User: The target is a phage regulatory protein from Methylovorus glucosotrophus.

Target sequence: MFRMDKHQKNVVDQVISLIEGGRPALAAALDISEQAIHKWVKSGRIPTERVRDVEELINFQITRYEMRPDIYGTQPENKAA

Starting antibody Fv, numbered sequentially along each chain: VH: QVQLVQSGAEMKKPGASVKVSCKASGYTFILALIHWVRQAPGQGLEWMGWIILDRDKTNYAQKFQDWVTMTRDTSINTAYMELRLRSDDTAVYYCARNNSGSSYDYLEDWGQGTLVTVSS VL: DIQMTQSPSFLSASVGDRVTITCRASQGIDSYLAWYQQKPGKAPKLLIYAASSLQRGVPSRFGGSGSGTEFTLTISSLQPEDFATYYCQQTFITPWTFGPGTKVEIK

Expert: All structures and binding effects here are computed predictions, not laboratory measurements.

User: Suppose someone changes F to S at VH position 29 and S to V at VH position 102. VH F29 has no stable target contact, and VH S102 grazes target I16 and S17. Would that be an upgrade for binding?

Expert: Yes, a predicted upgrade, and both changes carry forward. VH S29 rests against target E20, while VH V102 and VL Y49 pack against target H7. Hydrogen bonds from VH T28 to target E20 and from the VL T94 backbone to target E34 disappear. The added packing may outweigh them, though neither change can be credited alone.

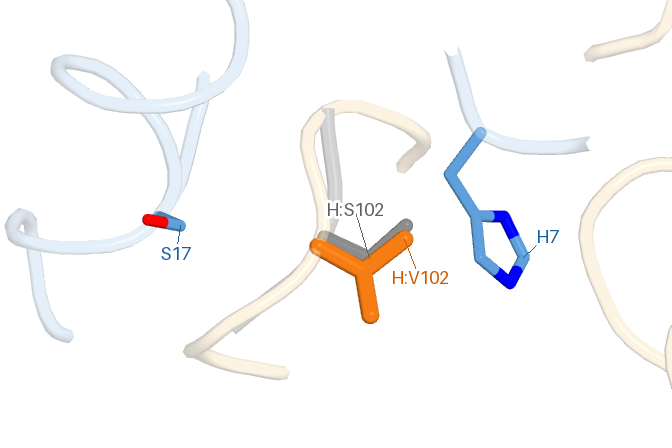
S to V at VH position 102 near target H7 and S17, with the old side chain gray, the new one orange and target residues blue. In every panel, a dashed line is a polar contact in that particular model; the text goes by what most predictions agree on, which may be fewer bonds.

User: The next variant has I to Y at VH position 30 and S to T at VL position 52, where the old residues skim target E20 and K6, respectively. Does binding improve over the best design so far?

Expert: No, predicted binding is on a par, so neither is kept. VH Y30 leans on target E20, and VL T52 makes no lasting contact. A ring against that charged side chain seems to offer little.

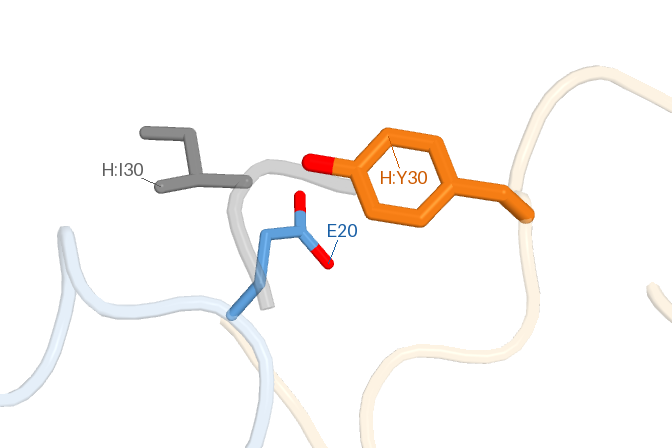
I to Y at VH position 30 near target E20, with the old binder overlaid on the new pose.

User: Consider I to P at VH position 30, L to M at VH position 31 and Y to I at VL position 49. VH I30 grazes target E20, VH L31 packs against target I19 and shares a backbone hydrogen bond with G21, and VL Y49 packs and hydrogen-bonds with target H7. Would these tighten or loosen the grip?

Expert: Neither, the predictions suggest, and they are set aside. No new residue holds a steady contact. However, VH Y104 picks up target H7 and the VL T94 backbone regains target E34, which may compensate.

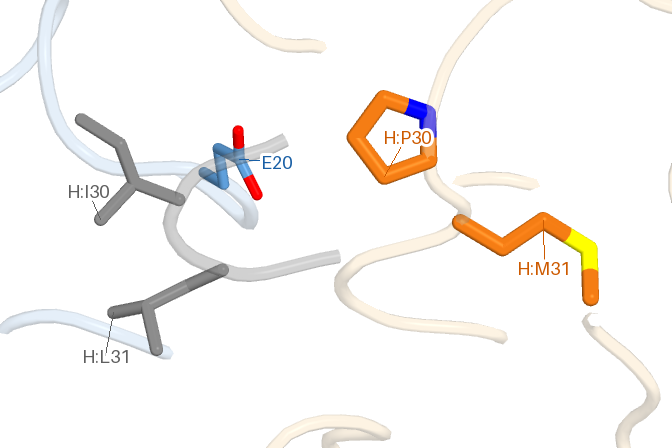
L to M at VH position 31 and I to P at VH position 30 near target E20, with the old binder overlaid on the new pose.

User: Take L to I at VH position 31, D to S at VL position 30 and Y to F at VL position 32. VH L31 holds target I19 and G21. VL D30 touches target H38 and forms a salt bridge with K42, while VL Y32 packs against target R23 and H38, hydrogen-bonding to the latter. Does affinity improve?

Expert: No, predicted affinity drops, and the changes are discarded. VH I31 and VL S30 lose contact, and VL F32 keeps the packing but lacks the hydroxyl for hydrogen bonding. Since the previous variant tolerates lost contacts at VH position 31, the missing polar bonds to target H38 and K42 are plausible culprits.

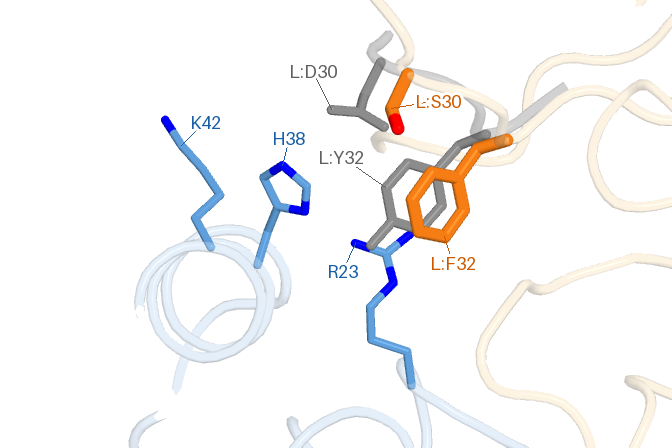
Y to F at VL position 32 and D to S at VL position 30, with target R23, H38 and K42.

User: VH N98, in CDR-H3, touches target G21 and hydrogen-bonds to its backbone. Should I expect N to R at VH position 98 to boost binding?

Expert: Yes, a boost is predicted, making this the best design so far. VH R98 hydrogen-bonds to the backbone of target I19 and E20 and lies against G22. Arginine's reach and multiple donors probably suit the carbonyls exposed where this target helix ends. VH I30 also settles against target I19 and I58 and gains a backbone bond with E20.

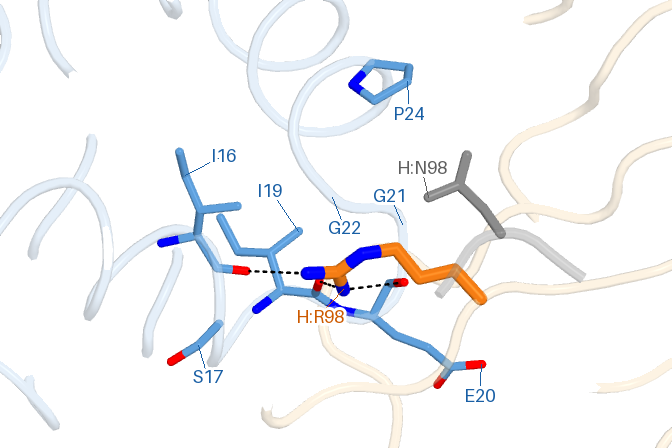
N to R at VH position 98 beside target I19, E20, G21 and G22.

User: Given those VH I30 contacts, does I to V at VH position 30 make it bind better?

Expert: No, modelled binding stays about the same, so isoleucine remains. The shorter valine keeps target I19 and the E20 bond but misses I58. New CDR-H3 bonds to target D5 and R3 may offset that.

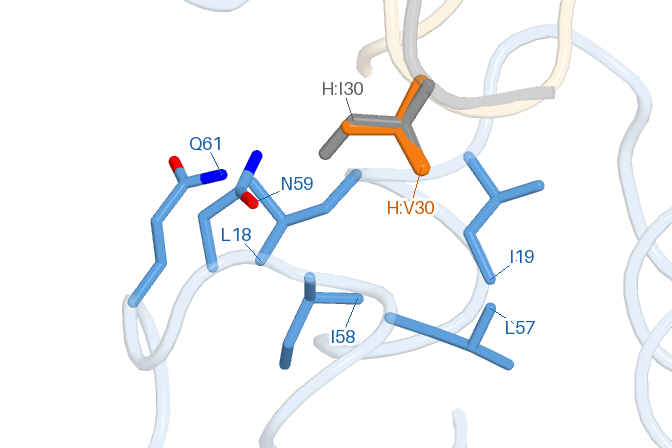
I to V at VH position 30 near target I19, L57 and I58.

User: Suppose we change G to Y at VH position 101 and T to L at VL position 91. Their backbones hydrogen-bond to target S17 and R23, respectively. Is that an upgrade?

Expert: No, a predicted downgrade, so both are dropped. Those bonds survive, but the larger side chains add no contacts of their own, and VL Y32 loses a hydrogen bond to target R23. Extra bulk may disturb the loops, though the contacts explain little.

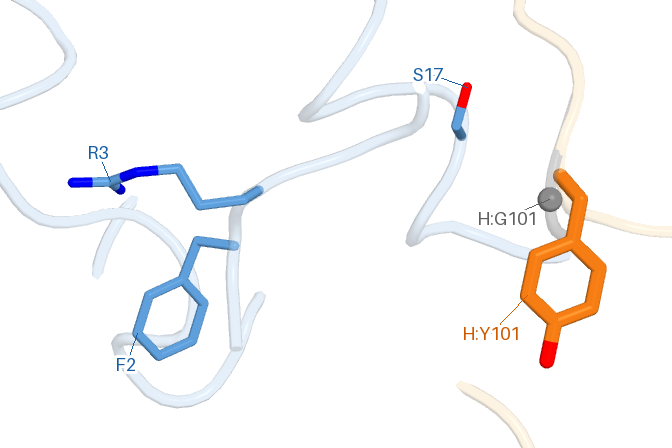
G to Y at VH position 101 with target F2, R3 and S17.

User: VH L31 now packs against target I19, A25 and A29 and bonds to the G21 backbone, while VH L33 covers target G21, P24 and A25. With L to Y at VH position 31 and L to F at VH position 33, does binding improve?

Expert: No, predicted binding declines sharply, and both leucines stay. VH F33 keeps the same partners, but VH Y31 has no stable contact, and neighboring VH I30 loses its hold on target I19, E20 and I58. Two rings probably crowd CDR-H1 away from this close-fitting patch.

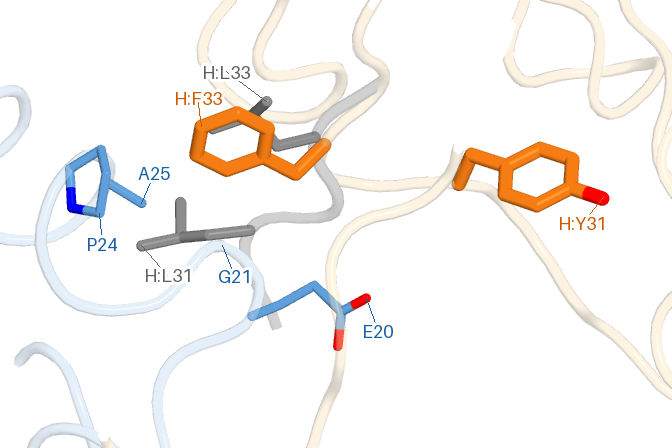
L to Y at VH position 31 and L to F at VH position 33 near target E20, G21, P24 and A25, with the old binder overlaid on the new pose.

User: In VH, consider K to R at position 57, S to A at position 103 and D to L at position 105. VH K57 touches target A28 and bonds to its backbone, VH S103 touches target D13, and VH D105 binds target R23 through a salt bridge and a hydrogen bond to its backbone. Tighter or looser?

Expert: Much looser in the model, so none is kept. VH R57 retains the hydrogen bond, and VH A103 packs against target D13 and I16. VH L105 touches target P24 but cannot make either bond to R23. Losing that carboxylate is the likeliest cause, although it is not tested alone.

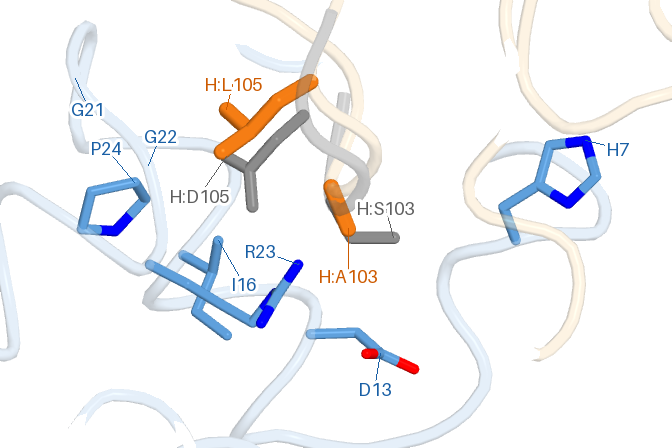
S to A at VH position 103 and D to L at VH position 105, with target D13, I16, R23 and P24.

User: Next come I to F at VH position 52, Y to F at VH position 104 and S to T at VL position 53. VH I52 touches target A25, VH Y104 packs against target H7, and VL S53 hydrogen-bonds to that histidine. Does affinity improve?

Expert: Yes, predicted affinity improves, and all three join the best design so far. VH F52 spans target A25 and A28, VH F104 stays on target H7, and VL T53 keeps its bond while adding packing against target K6. VH L31 trades target A25 for L57, and VH S103 bonds to target D5. A flat ring plausibly suits the small alanines, but the credit cannot be divided.

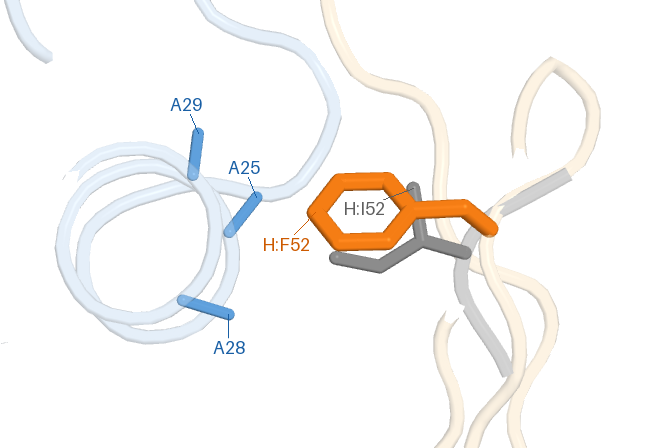
I to F at VH position 52 beside target A25, A28 and A29.

User: VH V102 now packs against target R3 and D5, VH Y106 grazes target R3, and VL T94 packs and hydrogen-bonds with target E34. Should I expect a boost from V to S at VH position 102, Y to F at VH position 106 and T to S at VL position 94?

Expert: No, the prediction is for no change, and they are left out. VH S102 trades packing for a hydrogen bond to target D5, while VH S103 loses its bonds there. VH F106 makes no steady contact, and VL S94 preserves the bonds to target E34. CDR-H3 seems able to meet this flexible-looking stretch in several ways.

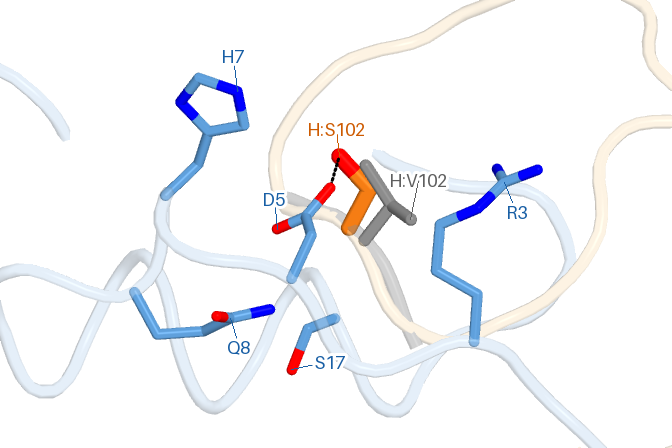
V to S at VH position 102 near target R3, D5, H7 and Q8.

User: VH F52 covers target A25 and A28, and VH Y106 only brushes target R3. Do F to Y at VH position 52 and Y to R at VH position 106 make it bind better?

Expert: No, computed binding is about the same, so neither carries forward. VH Y52 keeps the packing and hydrogen-bonds to the backbone of target A25 and A29, while VH R106 finds no stable partner. The new bonds may merely repay the cost of displacing water.

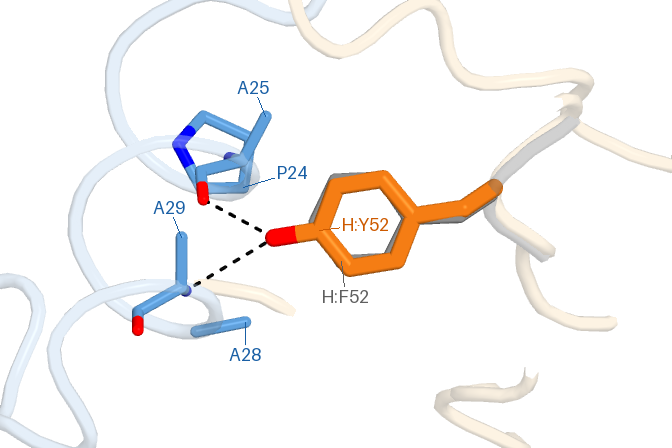
F to Y at VH position 52 with target P24, A25, A28 and A29.

User: VH I30 still packs against target I19 and I58 and shares a backbone bond with E20. Would H in its place, I to H at VH position 30, be an upgrade?

Expert: No, it is predicted to be a wash, and isoleucine stays. VH H30 exchanges those contacts for a hydrogen bond to the backbone of target L57. This position apparently accepts either nonpolar packing or a polar partner.

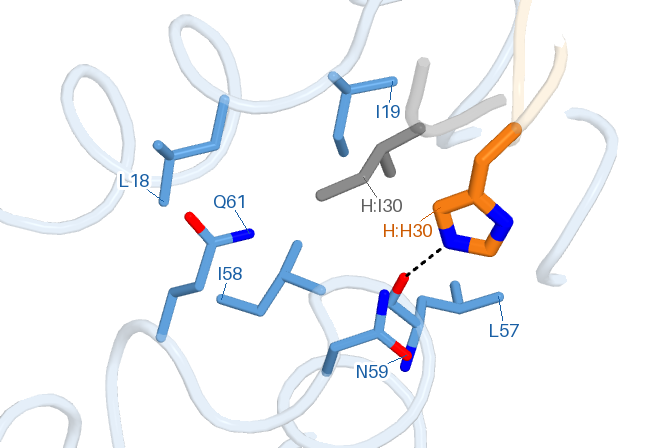
I to H at VH position 30 near target I19, L57 and I58.

User: VH L33 covers target G21, P24 and A25, and VH S100 skims target R3, S17, L18 and E20. Does binding improve with L to N at VH position 33 and S to A at VH position 100?

Expert: No, predicted binding declines, and both are rejected. VH N33 only grazes target E20 and G21, and VH A100 has no lasting contact. VH I30 also loses target I19, and VH L31 loses target L57. A polar amide is probably a poor substitute for leucine against this nonpolar surface.

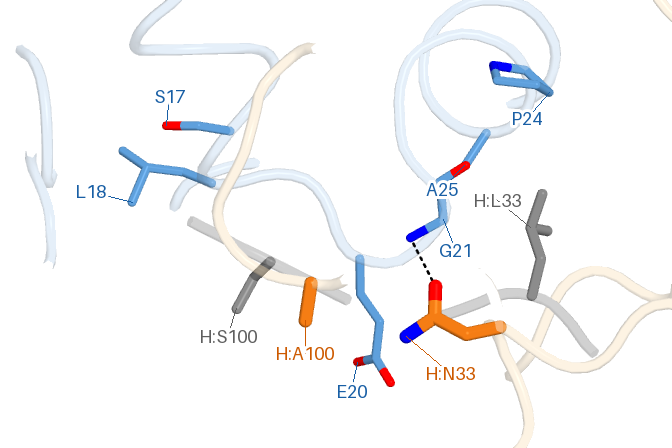
L to N at VH position 33 and S to A at VH position 100, with target S17, E20, G21, P24 and A25.

User: Consider N to V at VH position 99, Y to L at VL position 32 and Y to R at VL position 49. VH N99 brushes target R3 and E20, VL Y32 packs against target R23, and VL Y49 grazes target H7. Would the grip tighten or loosen?

Expert: Likely neither, according to the model, so the design stays as it is. VH V99 still brushes target E20, VL L32 keeps the packing, and VL R49 makes no steady contact. VH D105 loses its salt bridge to target R23, but VH S103 moves from target D5 to D13, I16 and R23, perhaps compensating.

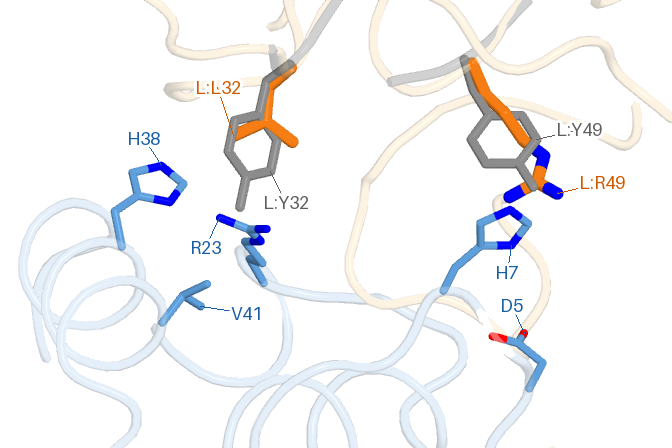
Y to L at VL position 32 and Y to R at VL position 49, with target H7, R23 and H38.

User: Take F to V at VH position 52, S to F at VH position 103 and F to M at VL position 92. VH F52 covers target A25 and A28, and VH S103 bonds to target D5 and touches D13. VL F92 packs against target H38, and its backbone bonds to R23. Does affinity improve?

Expert: No, predicted affinity drops steeply, and none is kept. VL M92 preserves its contacts, but VH V52 reaches only target A25. VH F103 gives up target D5 and lies against D13, I16 and V41. VH K57 and VH D105 lose their bonds to the backbone of target A28 and R23, respectively. The bulky ring may displace CDR-H3 while the smaller valine leaves a gap.

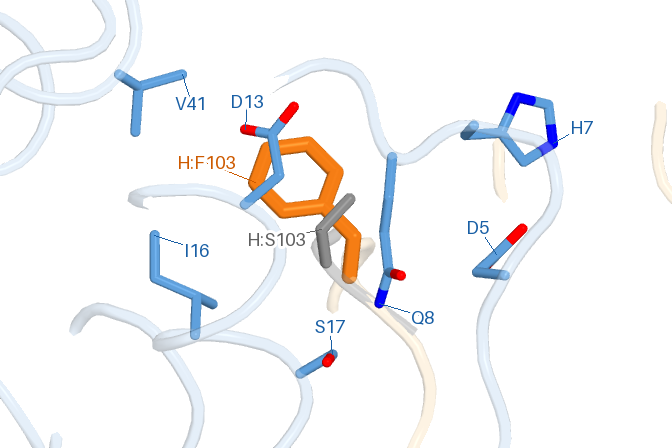
S to F at VH position 103 among target D5, D13, I16 and V41.

User: Which design comes out best overall, and what does this target want?

Expert: The best is predicted to bind far better than the start, with a confidently modelled interface. It carries S29, F52, R98, V102 and F104 in VH, and T53 in VL.

Its sequence: VH: QVQLVQSGAEMKKPGASVKVSCKASGYTSILALIHWVRQAPGQGLEWMGWIFLDRDKTNYAQKFQDWVTMTRDTSINTAYMELRLRSDDTAVYYCARRNSGVSFDYLEDWGQGTLVTVSS VL: DIQMTQSPSFLSASVGDRVTITCRASQGIDSYLAWYQQKPGKAPKLLIYAASTLQRGVPSRFGGSGSGTEFTLTISSLQPEDFATYYCQQTFITPWTFGPGTKVEIK

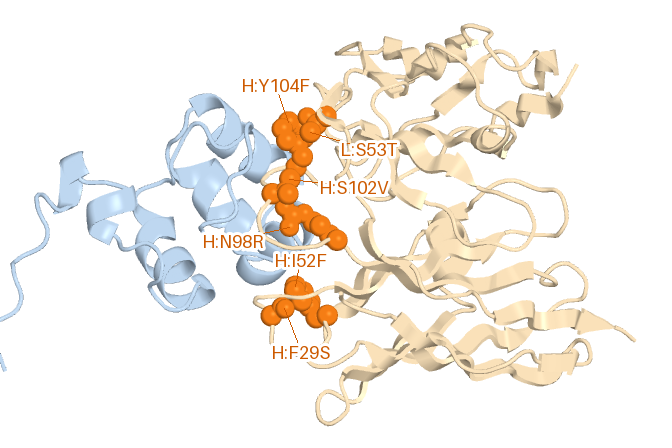
The whole final complex, with the target pale blue, the binder pale orange and side chains that differ from the start as orange spheres.

The predictions favor close nonpolar packing against target I19, G21, P24, A25 and A28, supplied by VH L31, VH L33, VH W50 and an aromatic ring at VH position 52. They favor a long hydrogen-bond donor, VH R98, at the backbone of target I19 and E20, the only improvement traced to a single change. Acidic VH D105 and VL D30 suit target R23 and K42, while a hydroxyl at VL position 94 serves target E34. VH F104 and VL T53 meet target H7.

VH positions 30, 102 and 106 look tolerant. On the evidence of combined changes, the predictions argue against paired rings at VH positions 31 and 33, a polar residue at VH position 33, bulk at VH positions 101 and 103 or VL position 91, and removal of either aspartate.